# Editing an antibody against a DUF3088 protein

Our target is a DUF3088 domain-containing protein from the Bacteroidota/Chlorobiota group.

Target sequence, possibly a single domain: MKKLFLLKADFQDASRADGKRYFCPDCVMIEGLLSYYPRLLNELEVKYVNFARPRPALVDLLGEENQSCPVLVLENGTFINDTNEIIRHLTENHKIGYSH

Starting antibody Fv, each chain numbered sequentially: VH: EVKLHQSGAELVNPGASVKISCKAPGYTDDLYVIEWVKQRPGHGLEWIGEIVPRFGRTNYNEKFKDKATFTADTSSNTAYMQLSSLTSDDSAVYYCAKQRYQYWGQGTTVTVSS VL: DIELTQSPSSMYASLGERVTITCKASQDVGYYLNWFQQKPGKSPKTLIYHTSSLQDGVPSRFSGSGSGQDYSLIISSLEFEDMGIYYCLQDYDDILTFGGGTKLELK

Structure prediction before any mutation:
């Protein structure tokens, strides 16, 4: 089963020292697709990842240099970490709508 | 085998309503779908519909749109199905399921007295 | 709604036999066809999803095949624990439908 990793929203970024809370726009976009096309929840394993690095689940699967989110890990162990290519893959393989 | 916990059996009068609960112990605030299924003796399985609890998004089988109403309480990881205007045809075992990891509830028997 | 017709509605088979159960859809379901087993008094259990993918923990004697409108569940060598009712389900459409079931009994 493919694995989809998303950043958990409402995080702080210690490097900014501003006390603000953030979300990853790309991860929120993909979460929106999961909401509109709930069939994906039967075809993907969705996991949330904390903002802070290291991100052990991603390090263990993909190595230290591949910790970005969103990321889609395919059944053969390869991965897609570009948001537009993730959406394209889901459109072509998982019977969802097309990006306009 | 069974990871979802459903509320207990119901014996109810015709015309009444019943509300069945489905709790997913050990779940966090992950995205998931809860499916609802009806099984009458001798009639197999029927899909009633589904809910995405995080968003309250529902999809009903047209056959059940005037019979069933789905709600959820995400703070308790509990989904609900209310059945209204009960008749003898509503006497069945009702299941909830979470298709991610393929978990099923143990079933809730509803008996509508004559 | 997409109608699923299972065949046979019931059958008897001997231990060690190869068993085939079919599910015919009223339209192309694009490999979105799943198989469930239900034993008396128990909840359904997923066997096969997306035509041929074996659910974790399901014995390798179960397999699925098909395309378009025609799908099959195969038990390569029947065991005593395989008795029960088998259902197909399509999740191609927004409205999911089950087949009528196939009761499998020991001969």
């Amino acid at each position: 089963m493919k694995k989809l990793f998303l950043l958990k929203a409402d995080f702080q970024d210690a490097s900014r020292a501003d006390g603000k809370r953030y979300f990853c726009p790309d991860c929120v976009m993909i979460e929106g697709l999961l909401s509109y096309y709930p069939r994906l929840l039967n075809e993907l394993e969705v996991k949330y990842v904390n903002f802070a690095r290291p991100r052990p689940a991603l390090v263990d699967l993909l190595g230290e240099e591949n910790q970005s989110c969103p990321v889609l890990v395919l059944e053969n162990g390869t991965f897609i970490n570009d948001t537009n290519e993730i959406i394209r893959h889901l459109t072509e393989n998982h019977k969802i709508g097309y990006s306009h | 085998e069974v990871k979802l916990h459903q509320s207990g059996a119901e014996l109810v009068n015709p015309g009444a309503s019943v509300k069945i609960s489905c709790k997913a112990p050990g779940y966090t605030d992950d995205l998931y779908v809860i499916e609802w299924v009806k099984q009458r003796p001798g009639h197999g399985l029927e899909w009633i519909g589904e809910i995405v609890p995080r968003f309250g998004r529902t999809n009903y089988n047209e056959k059940f749109k005037d019979k069933a109403t789905f709600t959820a309480d995400t703070s308790s990881n509990t989904a609900y199905m209310q059945l209204s205007s009960l008749t003898s045809d509503d006497s069945a075992v009702y299941y909830c399921a979470k298709q991610r990891y393929q978990y099923w509830g143990q079933g809730t028997t509803v008996t509508v007295s004559s | 709604d997409i109608e699923l017709t299972q065949s046979p509605s019931s059958m008897y088979a001997s231990l060690g036999e190869r068993v085939t159960i079919t599910c015919k859809a009223s339209q192309d379901v694009g490999y979105y066809l799943n198989w469930f087993q239900q034993k008396p008094g128990k909840s359904p259990k997923t066997l096969i999803y997306h035509t041929s993918s074996l659910q974790d923990g399901v014995p390798s004697r179960f397999s699925g095949s098909g395309s378009g409108q025609d799908y099959s569940l195969i038990i390569s060598s029947l065991e005593f624990e395989d008795m029960g009712i088998y259902y197909c389900l399509q999740d191609y459409d927004d409205i999911l439908t089950f087949g009528g079931g196939t009761k499998l009994e020991l001969k």

Every structure and effect we discuss is a prediction, with no binding measurements behind it.

## Heavy aspartate 30 to glutamate and leucine 31 to glutamine

Our first mutant comes out ahead in the prediction and becomes the baseline. In heavy CDR1, Leu31 lay against target Leu34 and Leu41. Gln31 keeps Leu41, reaches Val46 and Tyr48, and hydrogen-bonds to Tyr48. Backbone bonds also join heavy Gln31 to target Val46 and heavy Asp29 to target Tyr48. This strand pairing may outweigh placing heavy Glu30 near the target's like-charged Glu45, though we cannot separate the edits.

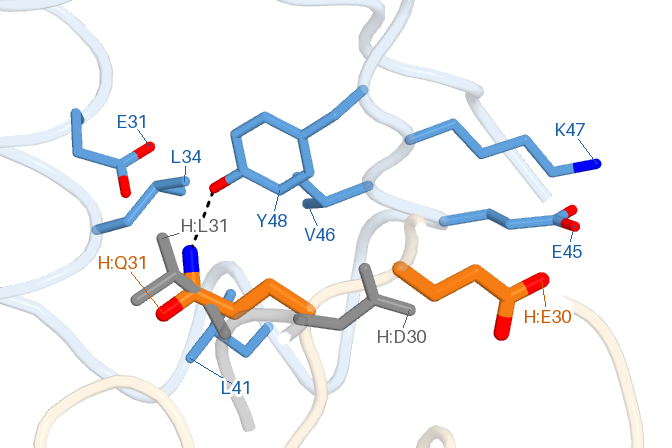
Heavy aspartate 30 to glutamate and leucine 31 to glutamine near target Leu41, Glu45, Val46 and Tyr48, with old side chains gray, new ones orange and target residues blue. The close-ups each come from a single predicted structure, whose polar contacts are dashed; the text follows the consensus of the predictions, so the two can differ.

## Heavy glutamate 35 to tyrosine and glutamate 50 to threonine, light aspartate 91 to threonine

Predicted binding is weaker. In the baseline, heavy Glu35 hydrogen-bonds to target Asn42, heavy Glu50 grazes it, and light Asp91 bonds through its backbone to target Arg39. The mutant cannot be placed reliably on the target, so we cannot say what replaces those contacts.

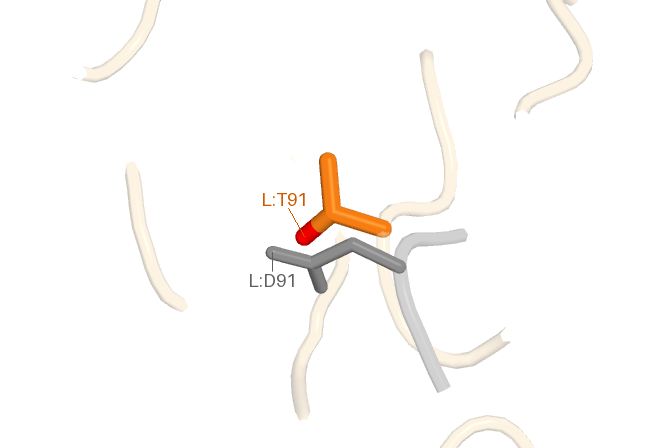
Light aspartate 91 to threonine, with no target residue near enough to draw.

## Heavy glutamate 30 to aspartate

Going back to aspartate is a predicted loss. That may surprise you, since it trades an awkward neighbor, target Glu45, for a salt bridge with target Lys47. But heavy Asp29 loses its backbone bond to target Tyr48, suggesting that strand pairing matters more here. We keep Glu30.

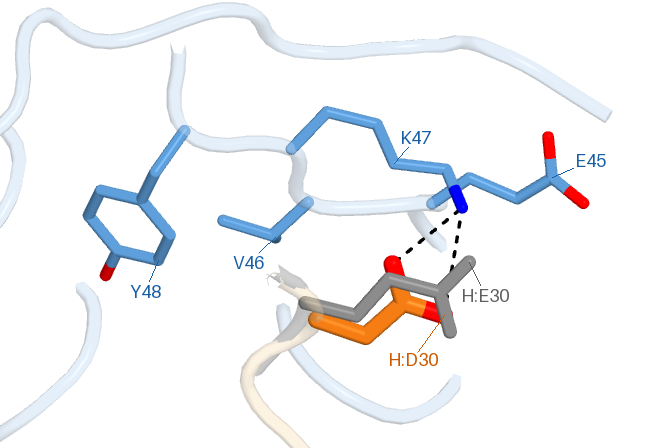
Heavy glutamate 30 to aspartate beside target Glu45, Lys47 and Tyr48.

## Light tyrosine 92 to aspartate

This edit leaves the prediction about level, and the baseline stands. In light CDR3, a ring resting on target Lys95 gives way to a salt bridge with it, apparently an even trade. The backbone bond to target Arg39 survives.

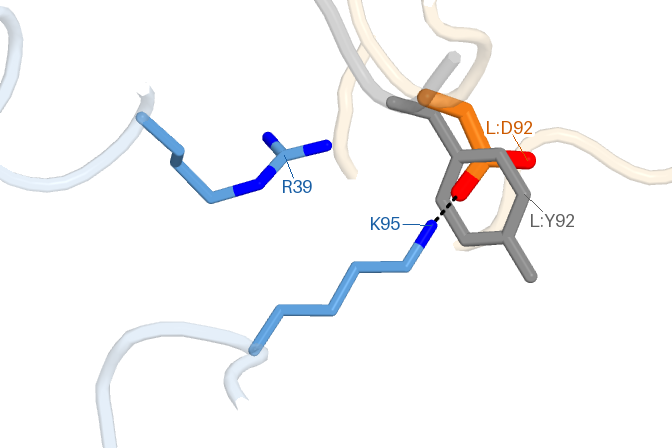
Light tyrosine 92 to aspartate with target Arg39 and Lys95.

## Heavy valine 33 to isoleucine and phenylalanine 55 to tryptophan

Here we get a predicted gain, and both edits carry forward. Heavy Ile33 still meets target Leu41 and Asn42, while Trp55, in heavy CDR2, still covers target Glu31, Leu34 and Ser35. Larger hydrophobic side chains may fill the same spaces better. Polar contacts shift too: heavy Glu50 gains a salt bridge with target Arg39, while heavy Arg54 loses one with target Glu31.

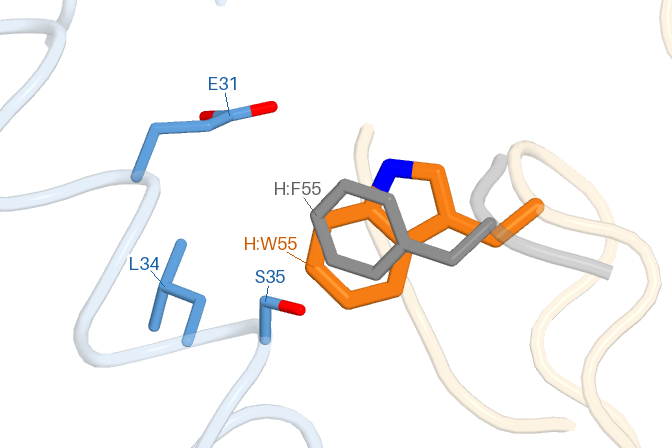
Heavy phenylalanine 55 to tryptophan against target Glu31, Leu34 and Ser35.

## Heavy glutamate 50 to histidine, light aspartate 91 to glycine

The pair falls behind in the prediction. Heavy His50 finds no lasting partner where glutamate formed a salt bridge with target Arg39. Light residue 91 only skims that arginine either way, but light Asp93 and Asp94 lose their backbone bonds to it. A looser hold on Arg39 may be the cost in this setting.

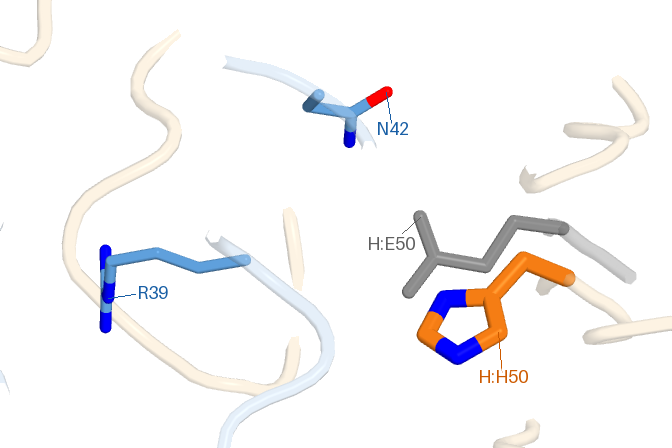
Heavy glutamate 50 to histidine near target Arg39 and Asn42.

## Light leucine 96 to aspartate

Predicted binding is essentially unchanged. Light Leu96 hardly reaches target Arg39, whereas aspartate forms a salt bridge with it. Perhaps the cost of taking those charges out of water cancels the attraction. We keep the baseline.

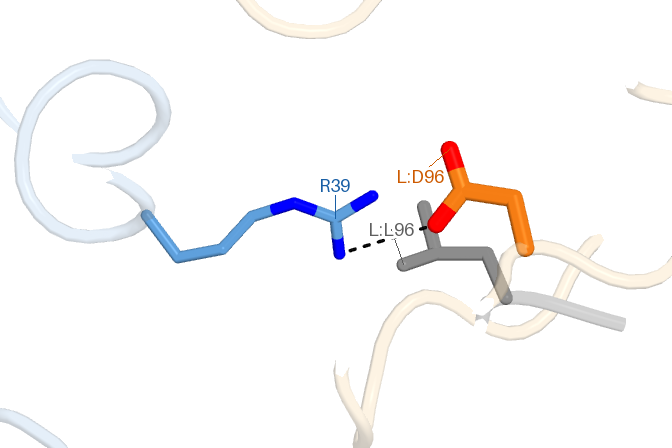
Light leucine 96 to aspartate beside target Arg39.

## Light leucine 96 to asparagine

Asparagine also ties in the prediction and is set aside. Its neutral amide turns the glancing contact with target Arg39 into a hydrogen bond, while heavy Glu35 loses its bond to target Asn42. Neither polar replacement offers a net benefit.

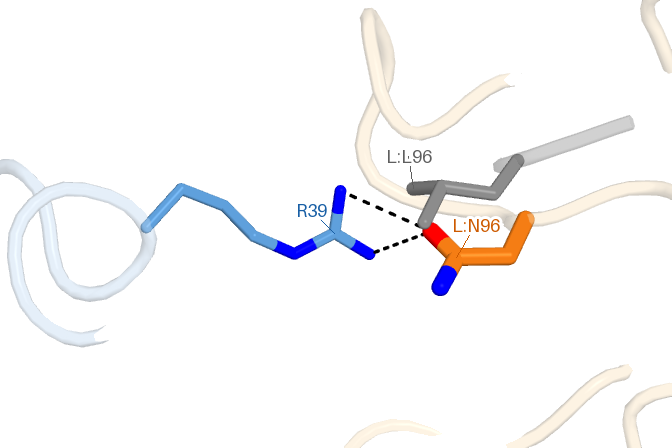
Light leucine 96 to asparagine beside target Arg39.

## Heavy glutamine 31 to leucine and glutamate 50 to histidine, light leucine 96 to asparagine

Predicted binding is much stronger, and this mutant becomes the baseline. Heavy Leu31 preserves the backbone bond to target Val46 and the packing on Leu41, Val46 and Tyr48, and adds Leu34. Heavy Trp55 now reaches target Leu41 and hydrogen-bonds to Glu31.

Notice that heavy His50 gives up the salt bridge with target Arg39, and neither it nor light Asn96 holds a steady contact. Better hydrophobic packing is a plausible explanation, but no single edit can take the credit.

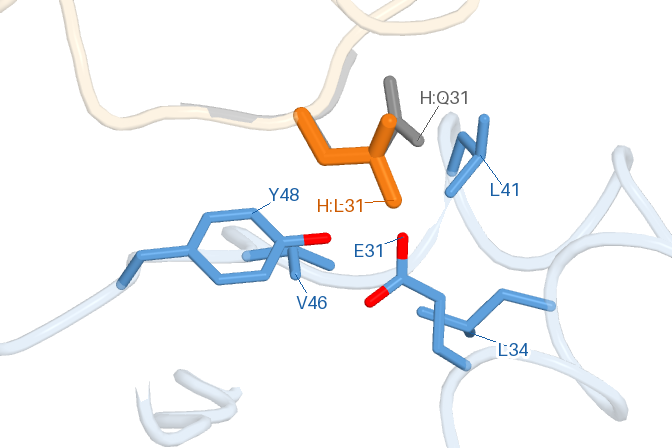
Heavy glutamine 31 to leucine among target Leu34, Leu41, Val46 and Tyr48.

## Heavy aspartate 29 to tyrosine, light tyrosine 92 to phenylalanine

We see a predicted loss and keep neither edit. The backbone bonds persist, heavy 29 to target Tyr48 and light 92 to target Arg39. However, heavy Tyr29 merely leans on target Lys8, where aspartate made a salt bridge. That lost charge pair is the likelier cause, though the light edit may contribute.

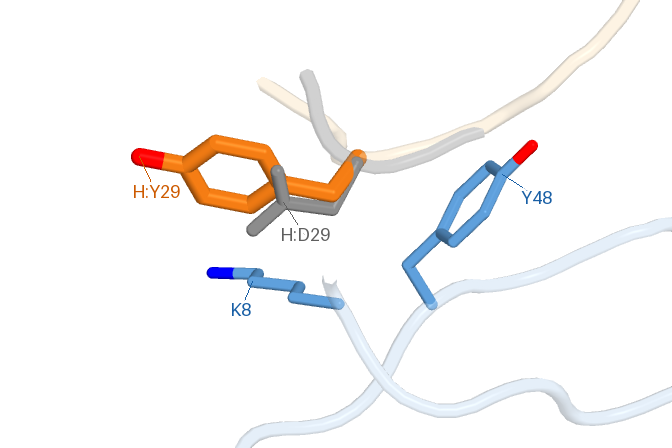
Heavy aspartate 29 to tyrosine with target Lys8 and Tyr48.

## Heavy glutamine 99 to serine, light tyrosine 31 to asparagine

This mutant trails the baseline in the prediction. Gln99, in heavy CDR3, rested on target Met1, and Tyr31, in light CDR1, brushed target Lys95. Neither replacement keeps a stable contact, presumably because both are too short.

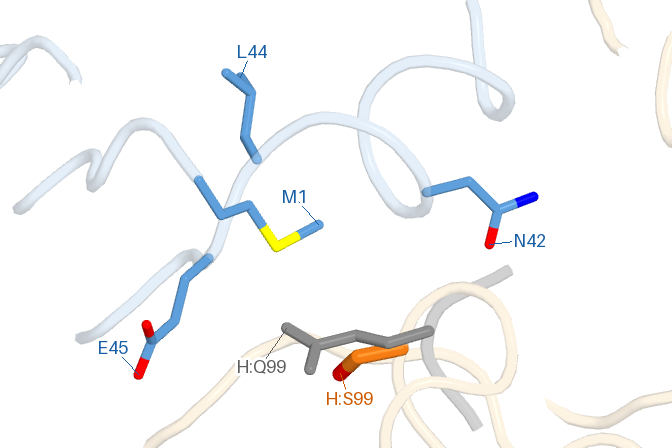
Heavy glutamine 99 to serine near target Met1, Asn42 and Glu45.

## Heavy isoleucine 33 to serine, light tyrosine 92 to aspartate

The predicted loss is large. Small, polar heavy Ser33 scarcely meets target Leu41, where isoleucine packed, and heavy Trp55 loses that leucine too. Light Asp92 adds salt bridges with target Arg39 and Lys95, to no avail. Since it was neutral on an earlier baseline, suspicion falls on the lost hydrophobic packing.

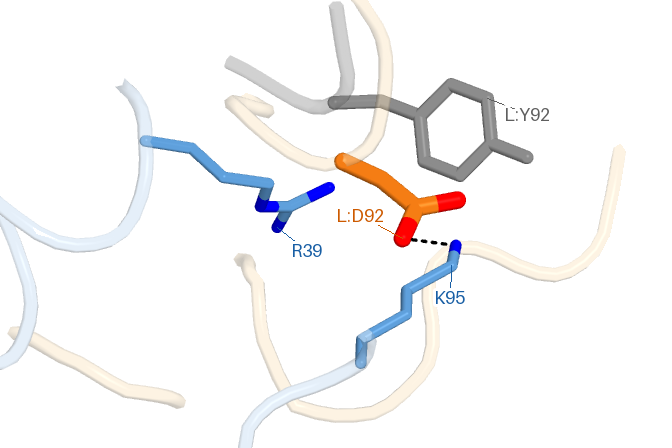
Light tyrosine 92 to aspartate with target Arg39 and Lys95.

## Light aspartate 91 to glycine

On its own, this edit comes out ahead in the prediction, so we keep it. Light Asp91 only grazed target Arg39 and Asn42, and glycine adds no contact itself. Elsewhere, heavy Arg100 gains a salt bridge with target Glu43, heavy Glu35 bonds to target Asn42, and light Tyr31 bonds to target Asn93's backbone.

Removing a poorly paired charge may let the loops settle. Remember that Gly91 with heavy His50 fell behind earlier, so the surrounding sequence seems to matter.

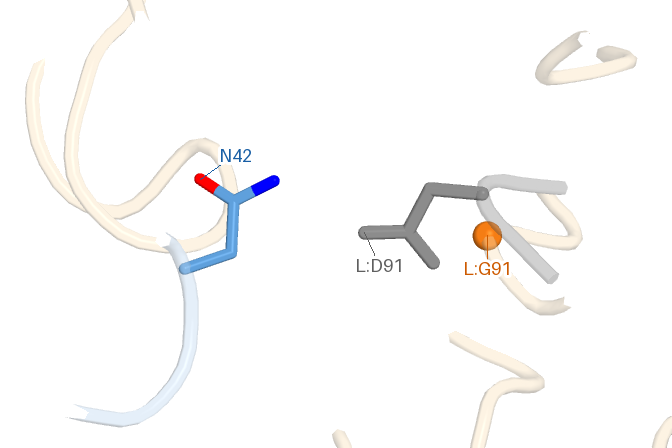
Light aspartate 91 to glycine near target Asn42.

## Light tyrosine 31 to serine and histidine 50 to lysine

Predicted binding is far weaker. Light Tyr31 hydrogen-bonded to target Asn93 and His94 and lay across His94 and Lys95; serine manages only a faint touch on Lys95. In light CDR2, Lys50 replaces histidine's packing and hydrogen bond at target Glu43 with a salt bridge, while heavy Arg100 loses its own bridge there. We apparently give up a well-fitted ring just to swap charge partners.

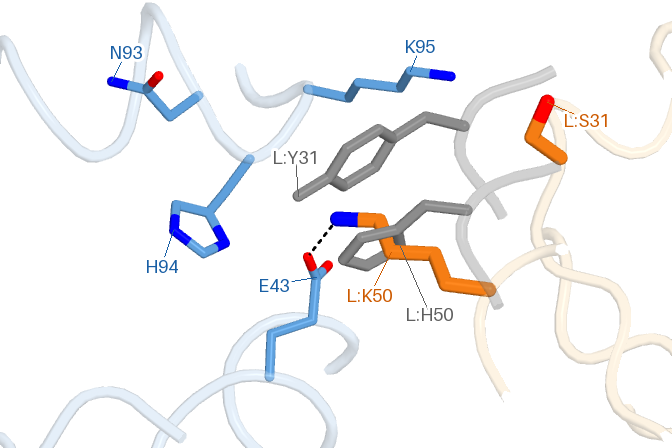
Light tyrosine 31 to serine and histidine 50 to lysine near target Glu43, Asn93, His94 and Lys95.

## Heavy tyrosine 27 to glutamate, light tyrosine 31 to glutamine

This mutant, too, lands far behind in the prediction. Heavy Tyr27 lay along target Lys47 and bonded to the backbone of Tyr48, while light Tyr31 held target Asn93 through Lys95. Neither replacement finds a steady partner. Flexible polar side chains seem poor substitutes for these rings, though light Tyr31 has never been changed alone.

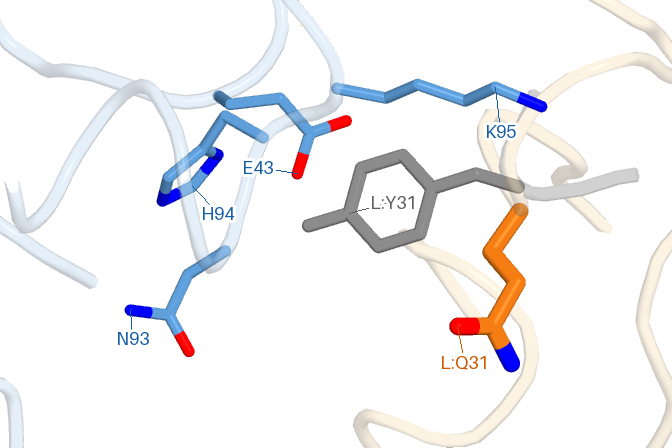
Light tyrosine 31 to glutamine near target Asn93, His94 and Lys95.

## Heavy leucine 31 to alanine

The prediction hardly moves, and leucine stays. Heavy Ala31 gives up target Leu41 but retains the backbone bond to Val46 and packing on Val46 and Tyr48. Backbone placement may therefore matter more than bulk, which cautions us against crediting leucine's size for the earlier large predicted gain.

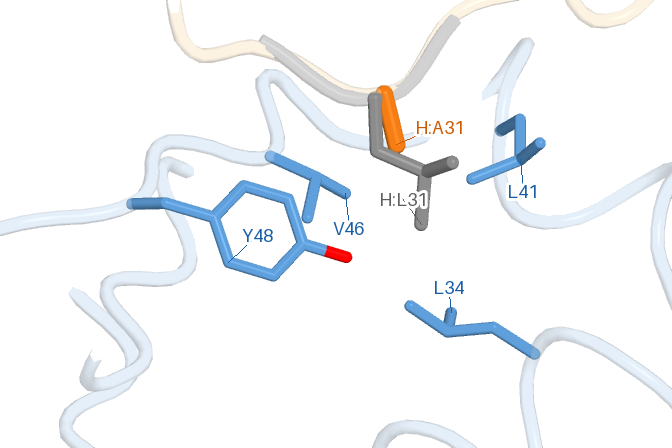
Heavy leucine 31 to alanine near target Leu41, Val46 and Tyr48.

## Light tyrosine 32 to proline and tyrosine 92 to alanine

Predicted binding weakens. Both light tyrosines packed against and hydrogen-bonded to target Arg39, and Tyr32 also engaged target Glu43 and His94. Neither replacement holds on, and light Tyr31 shifts from target Asn93 and His94 toward Arg39 and Glu43. Losing the rings probably hurts, and proline may also distort the loop.

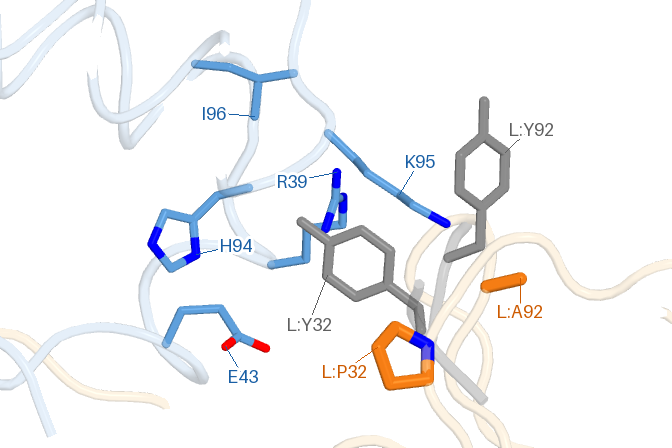
Light tyrosine 32 to proline and tyrosine 92 to alanine near target Arg39, Glu43 and His94.

## What this target wants from a binder

Our best design is the baseline that acquired light Gly91. It also differs from the start by heavy Glu30, Ile33, His50 and Trp55 and light Asn96. It comes out far ahead in the prediction, with a confidently modelled interface.

Final sequences: VH: EVKLHQSGAELVNPGASVKISCKAPGYTDELYIIEWVKQRPGHGLEWIGHIVPRWGRTNYNEKFKDKATFTADTSSNTAYMQLSSLTSDDSAVYYCAKQRYQYWGQGTTVTVSS VL: DIELTQSPSSMYASLGERVTITCKASQDVGYYLNWFQQKPGKSPKTLIYHTSSLQDGVPSRFSGSGSGQDYSLIISSLEFEDMGIYYCLQGYDDINTFGGGTKLELK

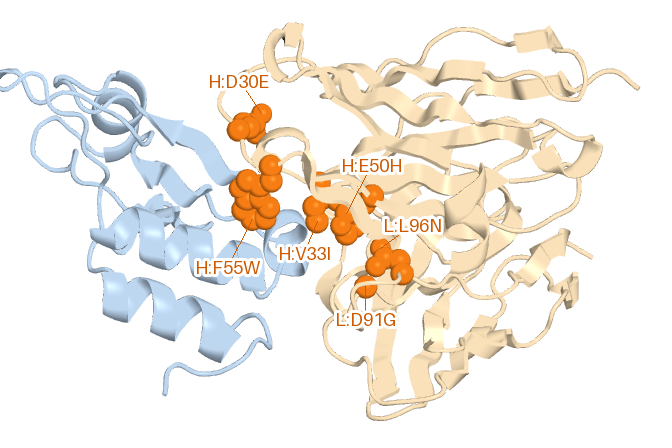
The final complex, with the target pale blue, the binder pale orange and side chains that differ from the start as orange spheres.

The predictions favor backbone pairing of heavy 29 and 31 with target Tyr48 and Val46. Heavy 30 prefers glutamate to aspartate, while heavy 31 accepts leucine or alanine. Alongside, they favor tyrosine at heavy 27 and an acid at heavy 29, facing target Lys8.

Around target Leu41, they favor substantial hydrophobic side chains, heavy Ile33 and Trp55. Across target Arg39, Glu43 and Asn93 through Lys95, they favor rings that both pack and hydrogen-bond: light Tyr31, Tyr32 and His50. Glycine suits light 91 in this setting, where heavy Glu35 and Arg100 engage target Asn42 and Glu43.

Much of this evidence comes from combined edits. Still, the predictions argue against stripping those rings, making heavy 33 small and polar, or adding salt bridges at the expense of packing and backbone bonds.